# Nanobody variants against toxin CcdB

Target, toxin CcdB from Sulfitobacter: MSKYNLHPTQVEGEYLLDVQTDLLDVQSTRMMVPVLPQAAVPNAVRSLHPAFDMDGKMFVMATHLMGAVPKAALRPPIRNFAEHGDQITRALDFLFQGY

Starting nanobody, numbered sequentially along the chain: EVQLVESGGGVVQPGGSLRLSCVASRISIRGKVIAWYRQTPGNQRDWLATITSDGATGYADSVKGRFTVSRDNAKNTVYLQMNSLRPEDTALYYCRDLRTPYWGQGTLVTVSS

Every structure and binding effect described here is predicted by computation rather than measured.

## 1. T to Y at position 52

The first change replaces T52 in the binder's CDR2, which rests against P42 in a target loop, with Y. The variant scores below the starting design, which remains the incumbent. Y52 keeps the proline contact and hydrogen-bonds to the backbone of target A40, while binder T50 loses its bond to that backbone. The ring may be too bulky to sit comfortably here.

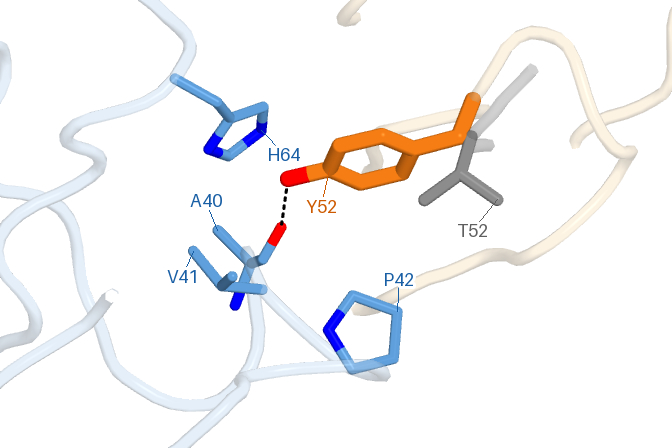
T to Y at position 52, with the old side chain in gray, the new one in orange and target A40, V41, P42 and H64 in blue. These views use one predicted model apiece and draw its polar contacts as dashes; only those that persist from model to model count as bonds in the text.

## 2. T to N at position 52

The same T52, lying against target P42, becomes N. Predicted binding is stronger, and this variant becomes the incumbent. N52 still touches P42 and also hydrogen-bonds to its backbone. A compact amide probably has the right reach for that bond without crowding the loop.

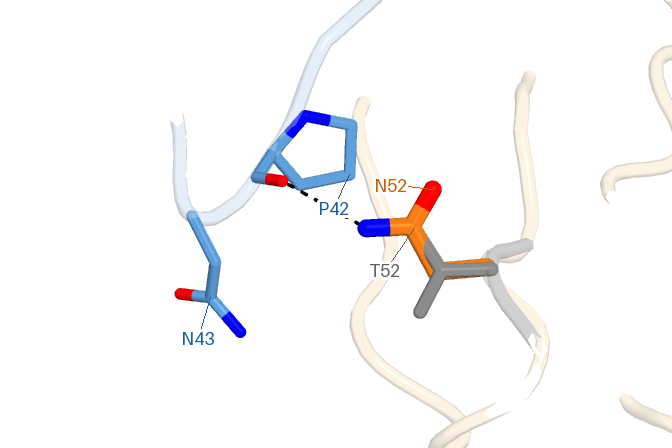
T to N at position 52, beside target P42 and N43.

## 3. R to L at position 99

R99 in CDR3, which contacts L65 in a target loop, changes to L. Predicted affinity falls sharply, so R stays. L99 touches target P34, L65 and M66, but the wider hydrophobic contact does not translate into a gain. One possibility is that a branched side chain fits less easily here than flexible arginine.

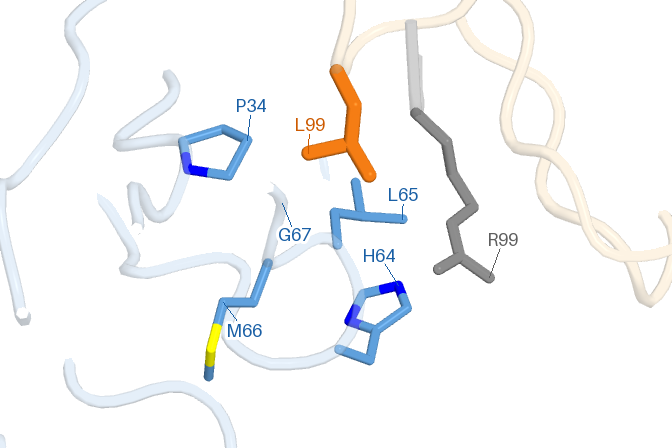
R to L at position 99, with target P34, L65 and M66.

## 4. G to L at position 58

This variant puts L in place of CDR2 residue G58, which only grazes target A39 and P42. It comes out far behind the incumbent in the prediction. The complex has no reliable modelled arrangement, so new contacts cannot be read. Leucine may need space that glycine leaves free for the target.

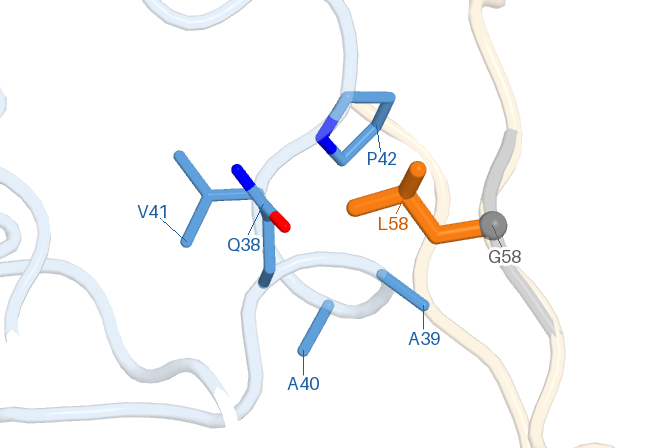
G to L at position 58, superimposed on the incumbent's pose near target A39, A40 and P42.

## 5. R to N at position 96

R96 in CDR3 forms a salt bridge with target E14 and here becomes N. Predicted binding is much weaker, and the change is dropped. The binder's placement becomes uncertain. A short, neutral amide cannot reproduce the charge pair, which is the likely cost.

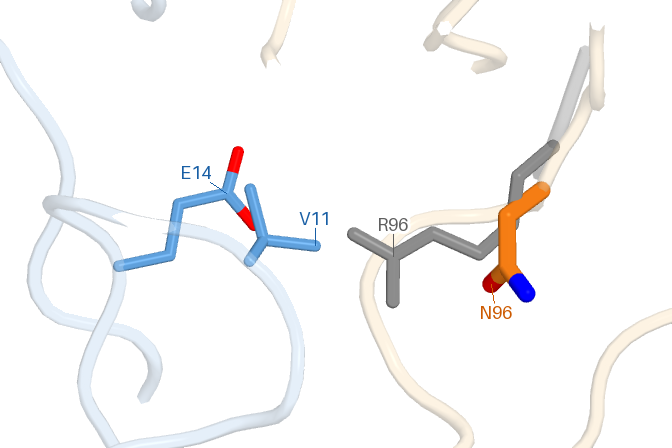
R to N at position 96, with target V11 and E14.

## 6. A to S at position 56

S replaces A56, a CDR2 residue that sits against target P42. The variant scores below the incumbent. S56 retains that contact and adds a hydrogen bond to target N43, so the contacts alone do not explain the loss. The bond may not repay the cost of taking a hydroxyl out of water.

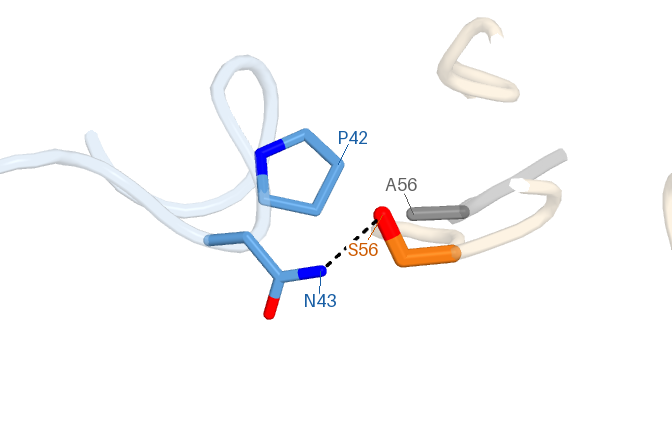
A to S at position 56, next to target P42 and N43.

## 7. R to H at position 96

Binder R96, the salt-bridge partner of target E14, changes to H. Predicted affinity is far lower than the incumbent's. H96 makes no lasting contact with the target, and E14 instead takes a hydrogen bond from binder Y37. Histidine is shorter than arginine and mostly uncharged, so, as with asparagine, missing reach and charge probably account for the result.

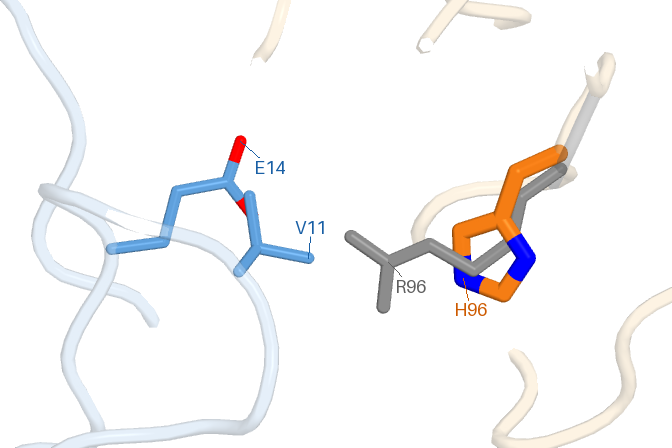
R to H at position 96, with target V11 and E14.

## 8. L to G at position 98 and R to A at position 99

CDR3 neighbours L98 and R99 both lean on target L65, and they become G and A respectively. Predicted affinity rises greatly, and both changes pass into the new incumbent.

G98 has no persistent target contact, while A99 meets target P34. Elsewhere, binder V33 in CDR1 now touches target L65, binder R45 settles against target Q10, and binder A56 reaches target N43. Binder T50 loses its hydrogen bond to the target A40 backbone. Trimming CDR3 may let the rest of the binder seat more closely, although neither change can be credited alone.

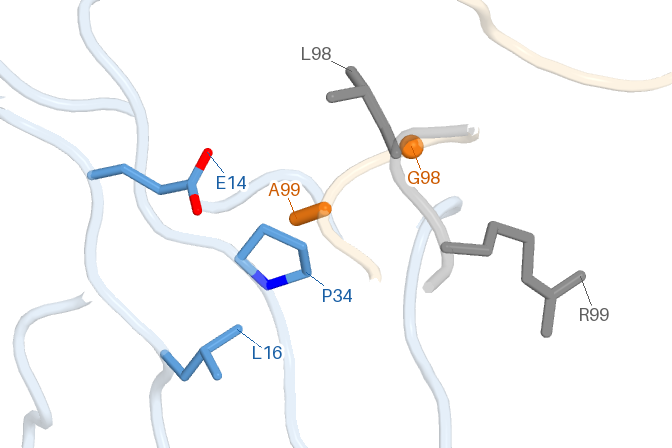
L to G at position 98 and R to A at position 99, with the previous binder laid onto the new pose near target E14, L16 and P34.

## 9. D to S at position 54 and Y to H at position 102

D54 in CDR2, which brushes target N43, becomes S, and Y102 in CDR3, which brushes target P70, becomes H. The pair comes out behind in the prediction and is not kept. S54 remains marginal, and H102 has no stable contact. Packing is lost between binder A56 and target N43 and between binder A99 and target P34. This suggests a small shift in seating, which either change could cause.

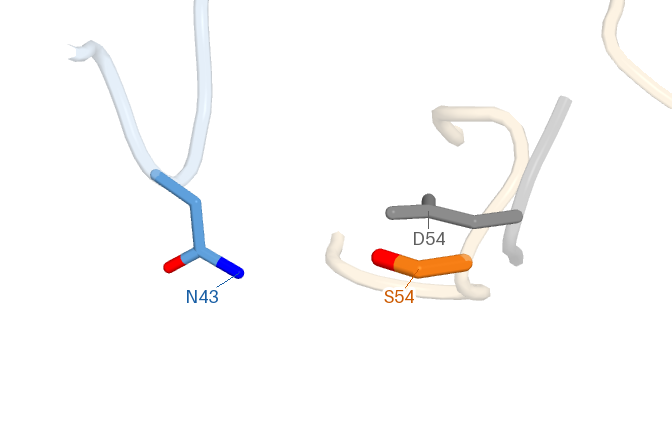
D to S at position 54, beside target N43.

## 10. G to E at position 58

Binder G58, in faint contact with target A39 and P42, changes to E. This variant scores far below the incumbent. No dependable binding geometry emerges. Since a charged side chain fares poorly just as hydrophobic leucine does, lack of room is a likelier cause than polarity.

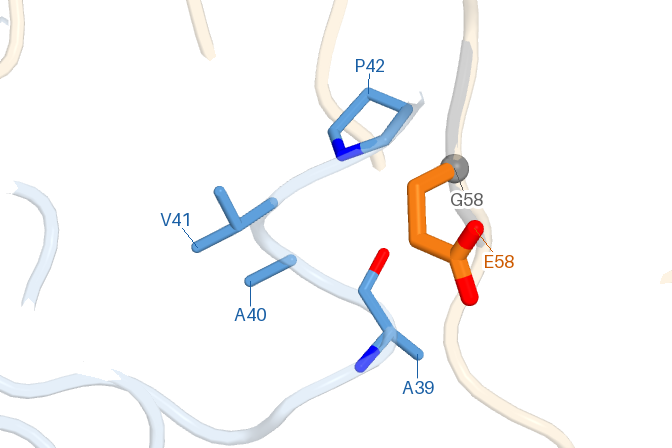
G to E at position 58, overlaid on the incumbent's pose with target A39, A40, V41 and P42.

## 11. T to L at position 50 and Y to I at position 59

In CDR2, L replaces T50, which now only skims target A40 and P42, and I replaces Y59, which skims target A39. Predicted binding is much weaker, and neither change is carried forward. The model gives no trustworthy placement. Leucine could crowd the target, or isoleucine could disturb the support of CDR2, and this variant cannot separate the two.

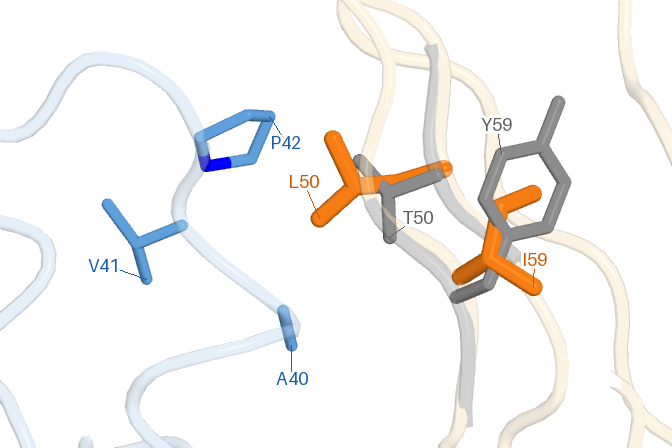
T to L at position 50 and Y to I at position 59, placed on the incumbent's pose by target A40, V41 and P42.

## 12. P to I at position 101

P101 in CDR3 has no consistent contact with the target and changes to I. Predicted affinity is higher, making this variant the incumbent. I101 packs against V69 on a target strand. Binder A99 moves from target P34 to L65, and binder R45 loses a hydrogen bond to target Q10 while keeping its backbone pairing. The gain plausibly comes from matching isoleucine to a hydrophobic valine, though removing proline may also relax the loop.

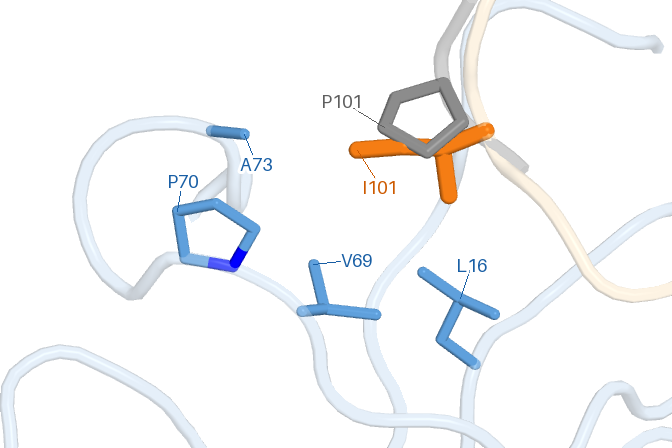
P to I at position 101, among target L16, V69, P70 and A73.

## 13. D to G at position 54

Binder D54, at the edge of contact with target N43, becomes G. Predicted affinity is essentially unchanged, and the incumbent keeps D. G54 has no regular partner, and binder A56 loses its packing with target N43. Neither the aspartate nor that packing appears to contribute much.

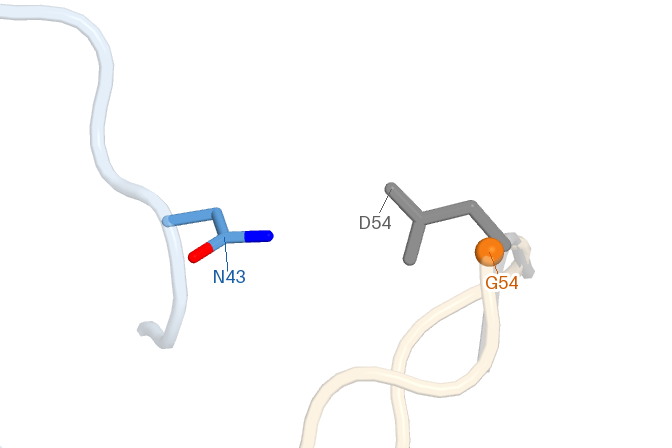
D to G at position 54, near target N43.

## 14. A to V at position 99

V takes the place of binder A99, which now touches target L65. Predicted binding is weaker, so A stays. V99 holds the same contact, while binder A56 parts from target N43, a loss that is harmless in the previous variant. Together with the leucine result, this suggests that branched bulk fits poorly at position 99.

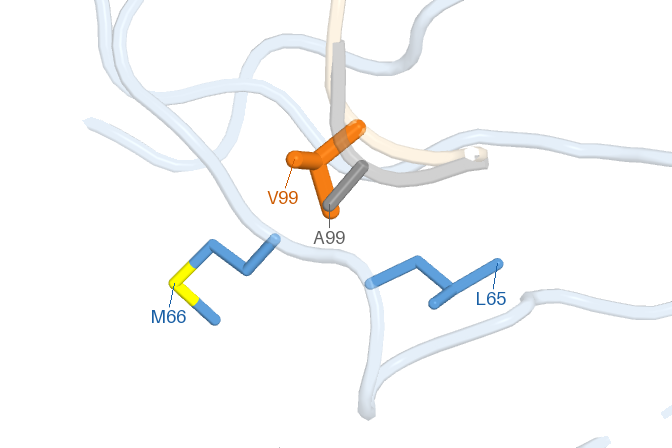
A to V at position 99, with target L65 and M66.

## 15. G to Y at position 58

Binder G58, just within reach of target A39 and P42, becomes Y. Predicted affinity falls steeply from the incumbent's. Again the binder cannot be placed with confidence. Aliphatic, acidic and aromatic replacements all fare badly, which suggests that this spot needs glycine's small size or its backbone freedom.

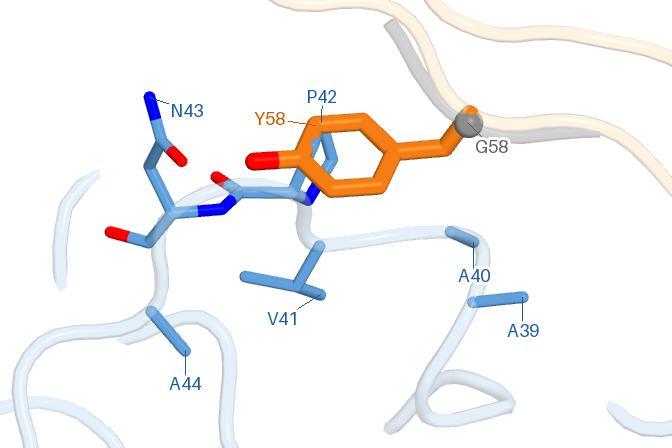
G to Y at position 58, superimposed on the incumbent's pose alongside target A39 through A44.

## 16. Y to P at position 102

This change turns binder Y102, lightly touching target P70, into P. In the prediction, the variant comes out behind the incumbent. P102 makes no sustained contact, and its neighbours rearrange: binder A99 trades target L65 for P34, binder T100 meets target G67 and V69, and binder I101 leaves V69. Proline's constrained backbone probably reshapes CDR3 at the expense of the isoleucine contact.

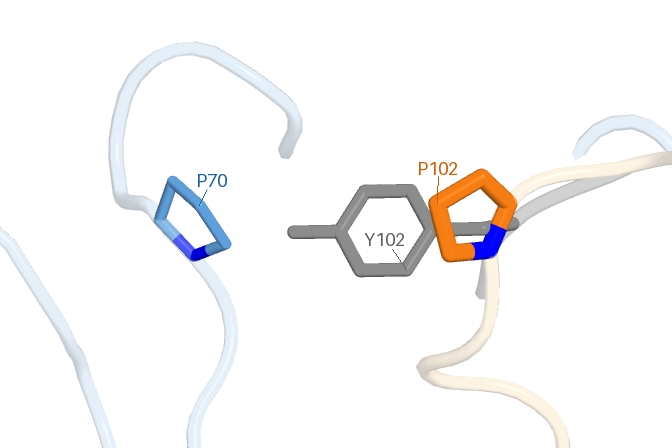
Y to P at position 102, beside target P70.

## 17. Y to V at position 102

The same Y102, with its glancing contact to target P70, changes to V. The variant scores about level with the incumbent, which is retained. V102 has no firm target contact, and the rest of the interface holds. The aromatic ring therefore seems dispensable as long as the neighbouring contacts are undisturbed.

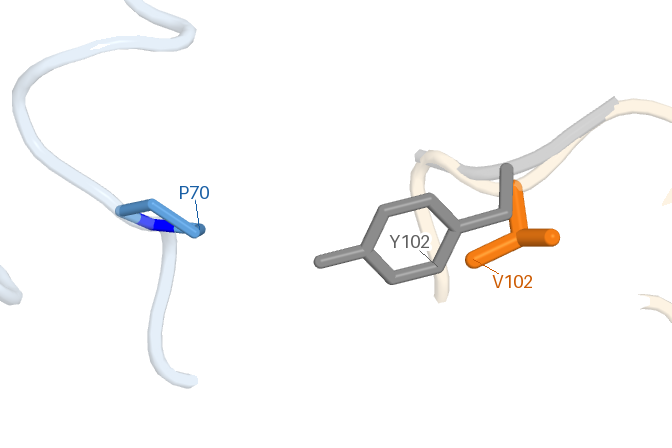
Y to V at position 102, beside target P70.

## 18. T to Y at position 50

Binder T50, only loosely in touch with target A40 and P42, becomes Y. Predicted affinity is much lower, and the incumbent stands. The prediction settles on no reliable complex. Both variants that enlarge position 50 end this way, consistent with little spare room, and here the change is isolated.

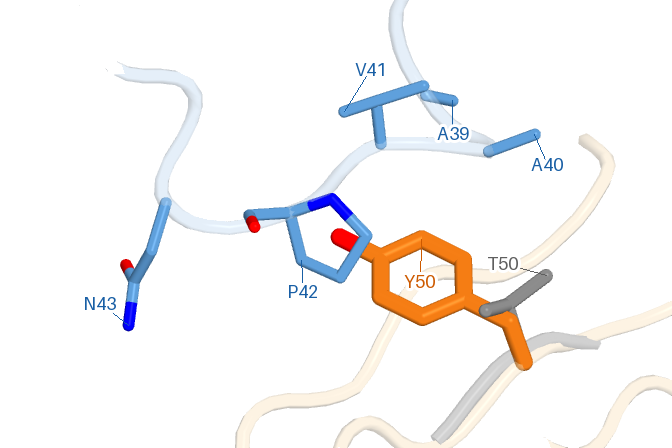
T to Y at position 50, overlaid on the incumbent's pose with target A39 through N43.

## The best design and what the predictions favor

The best design is variant 12, which carries T to N at position 52, L to G at position 98, R to A at position 99 and P to I at position 101. Its predicted binding is much stronger than the starting design's, and its interface is modelled with confidence.

Final sequence: EVQLVESGGGVVQPGGSLRLSCVASRISIRGKVIAWYRQTPGNQRDWLATINSDGATGYADSVKGRFTVSRDNAKNTVYLQMNSLRPEDTALYYCRDGATIYWGQGTLVTVSS

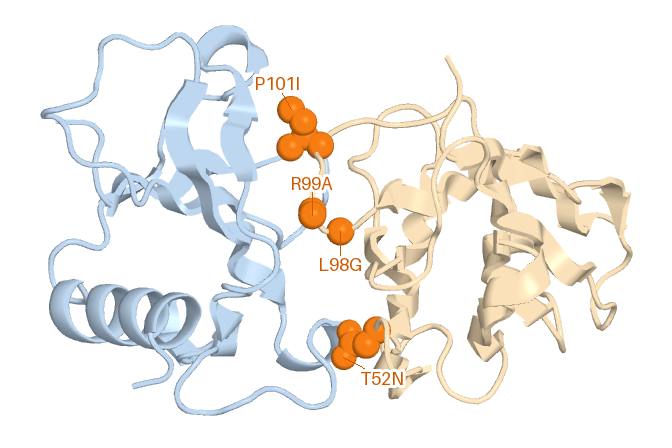
The final complex, with the target in pale blue, the binder in pale orange and the side chains that differ from the start as orange spheres.

In the models, the binder's framework supplies much of the interface. Binder Q44 hydrogen-bonds to the backbone of target T9, and binder R45 pairs backbone to backbone with target Q10 and E12. Binder Y37, R45 and W103 pack against target V11, while binder W47 covers the helical target residues A39 and A40. No variant changes these binder positions, so their importance is inferred from contacts alone.

The predictions favor a long, positive side chain at binder position 96 to pair with target E14. Facing the target's A39 to N43 stretch, they favor a compact CDR2, with T at 50, A at 56, G at 58 and an N at 52 that bonds to the target backbone. In CDR3 they favor small residues at 98 and 99 together, with binder V33 and A99 sharing target L65, and a hydrophobic I at 101 against target V69. Binder positions 54 and 102 are more forgiving, accepting G and V respectively.

The predictions disfavor shortening and neutralizing binder position 96, large side chains at 50 or 58, tyrosine at 52, serine at 56, branched bulk at 99 and proline at 102. Extra contacts do not by themselves raise predicted affinity, and on this surface leaving room appears to matter as much as filling it.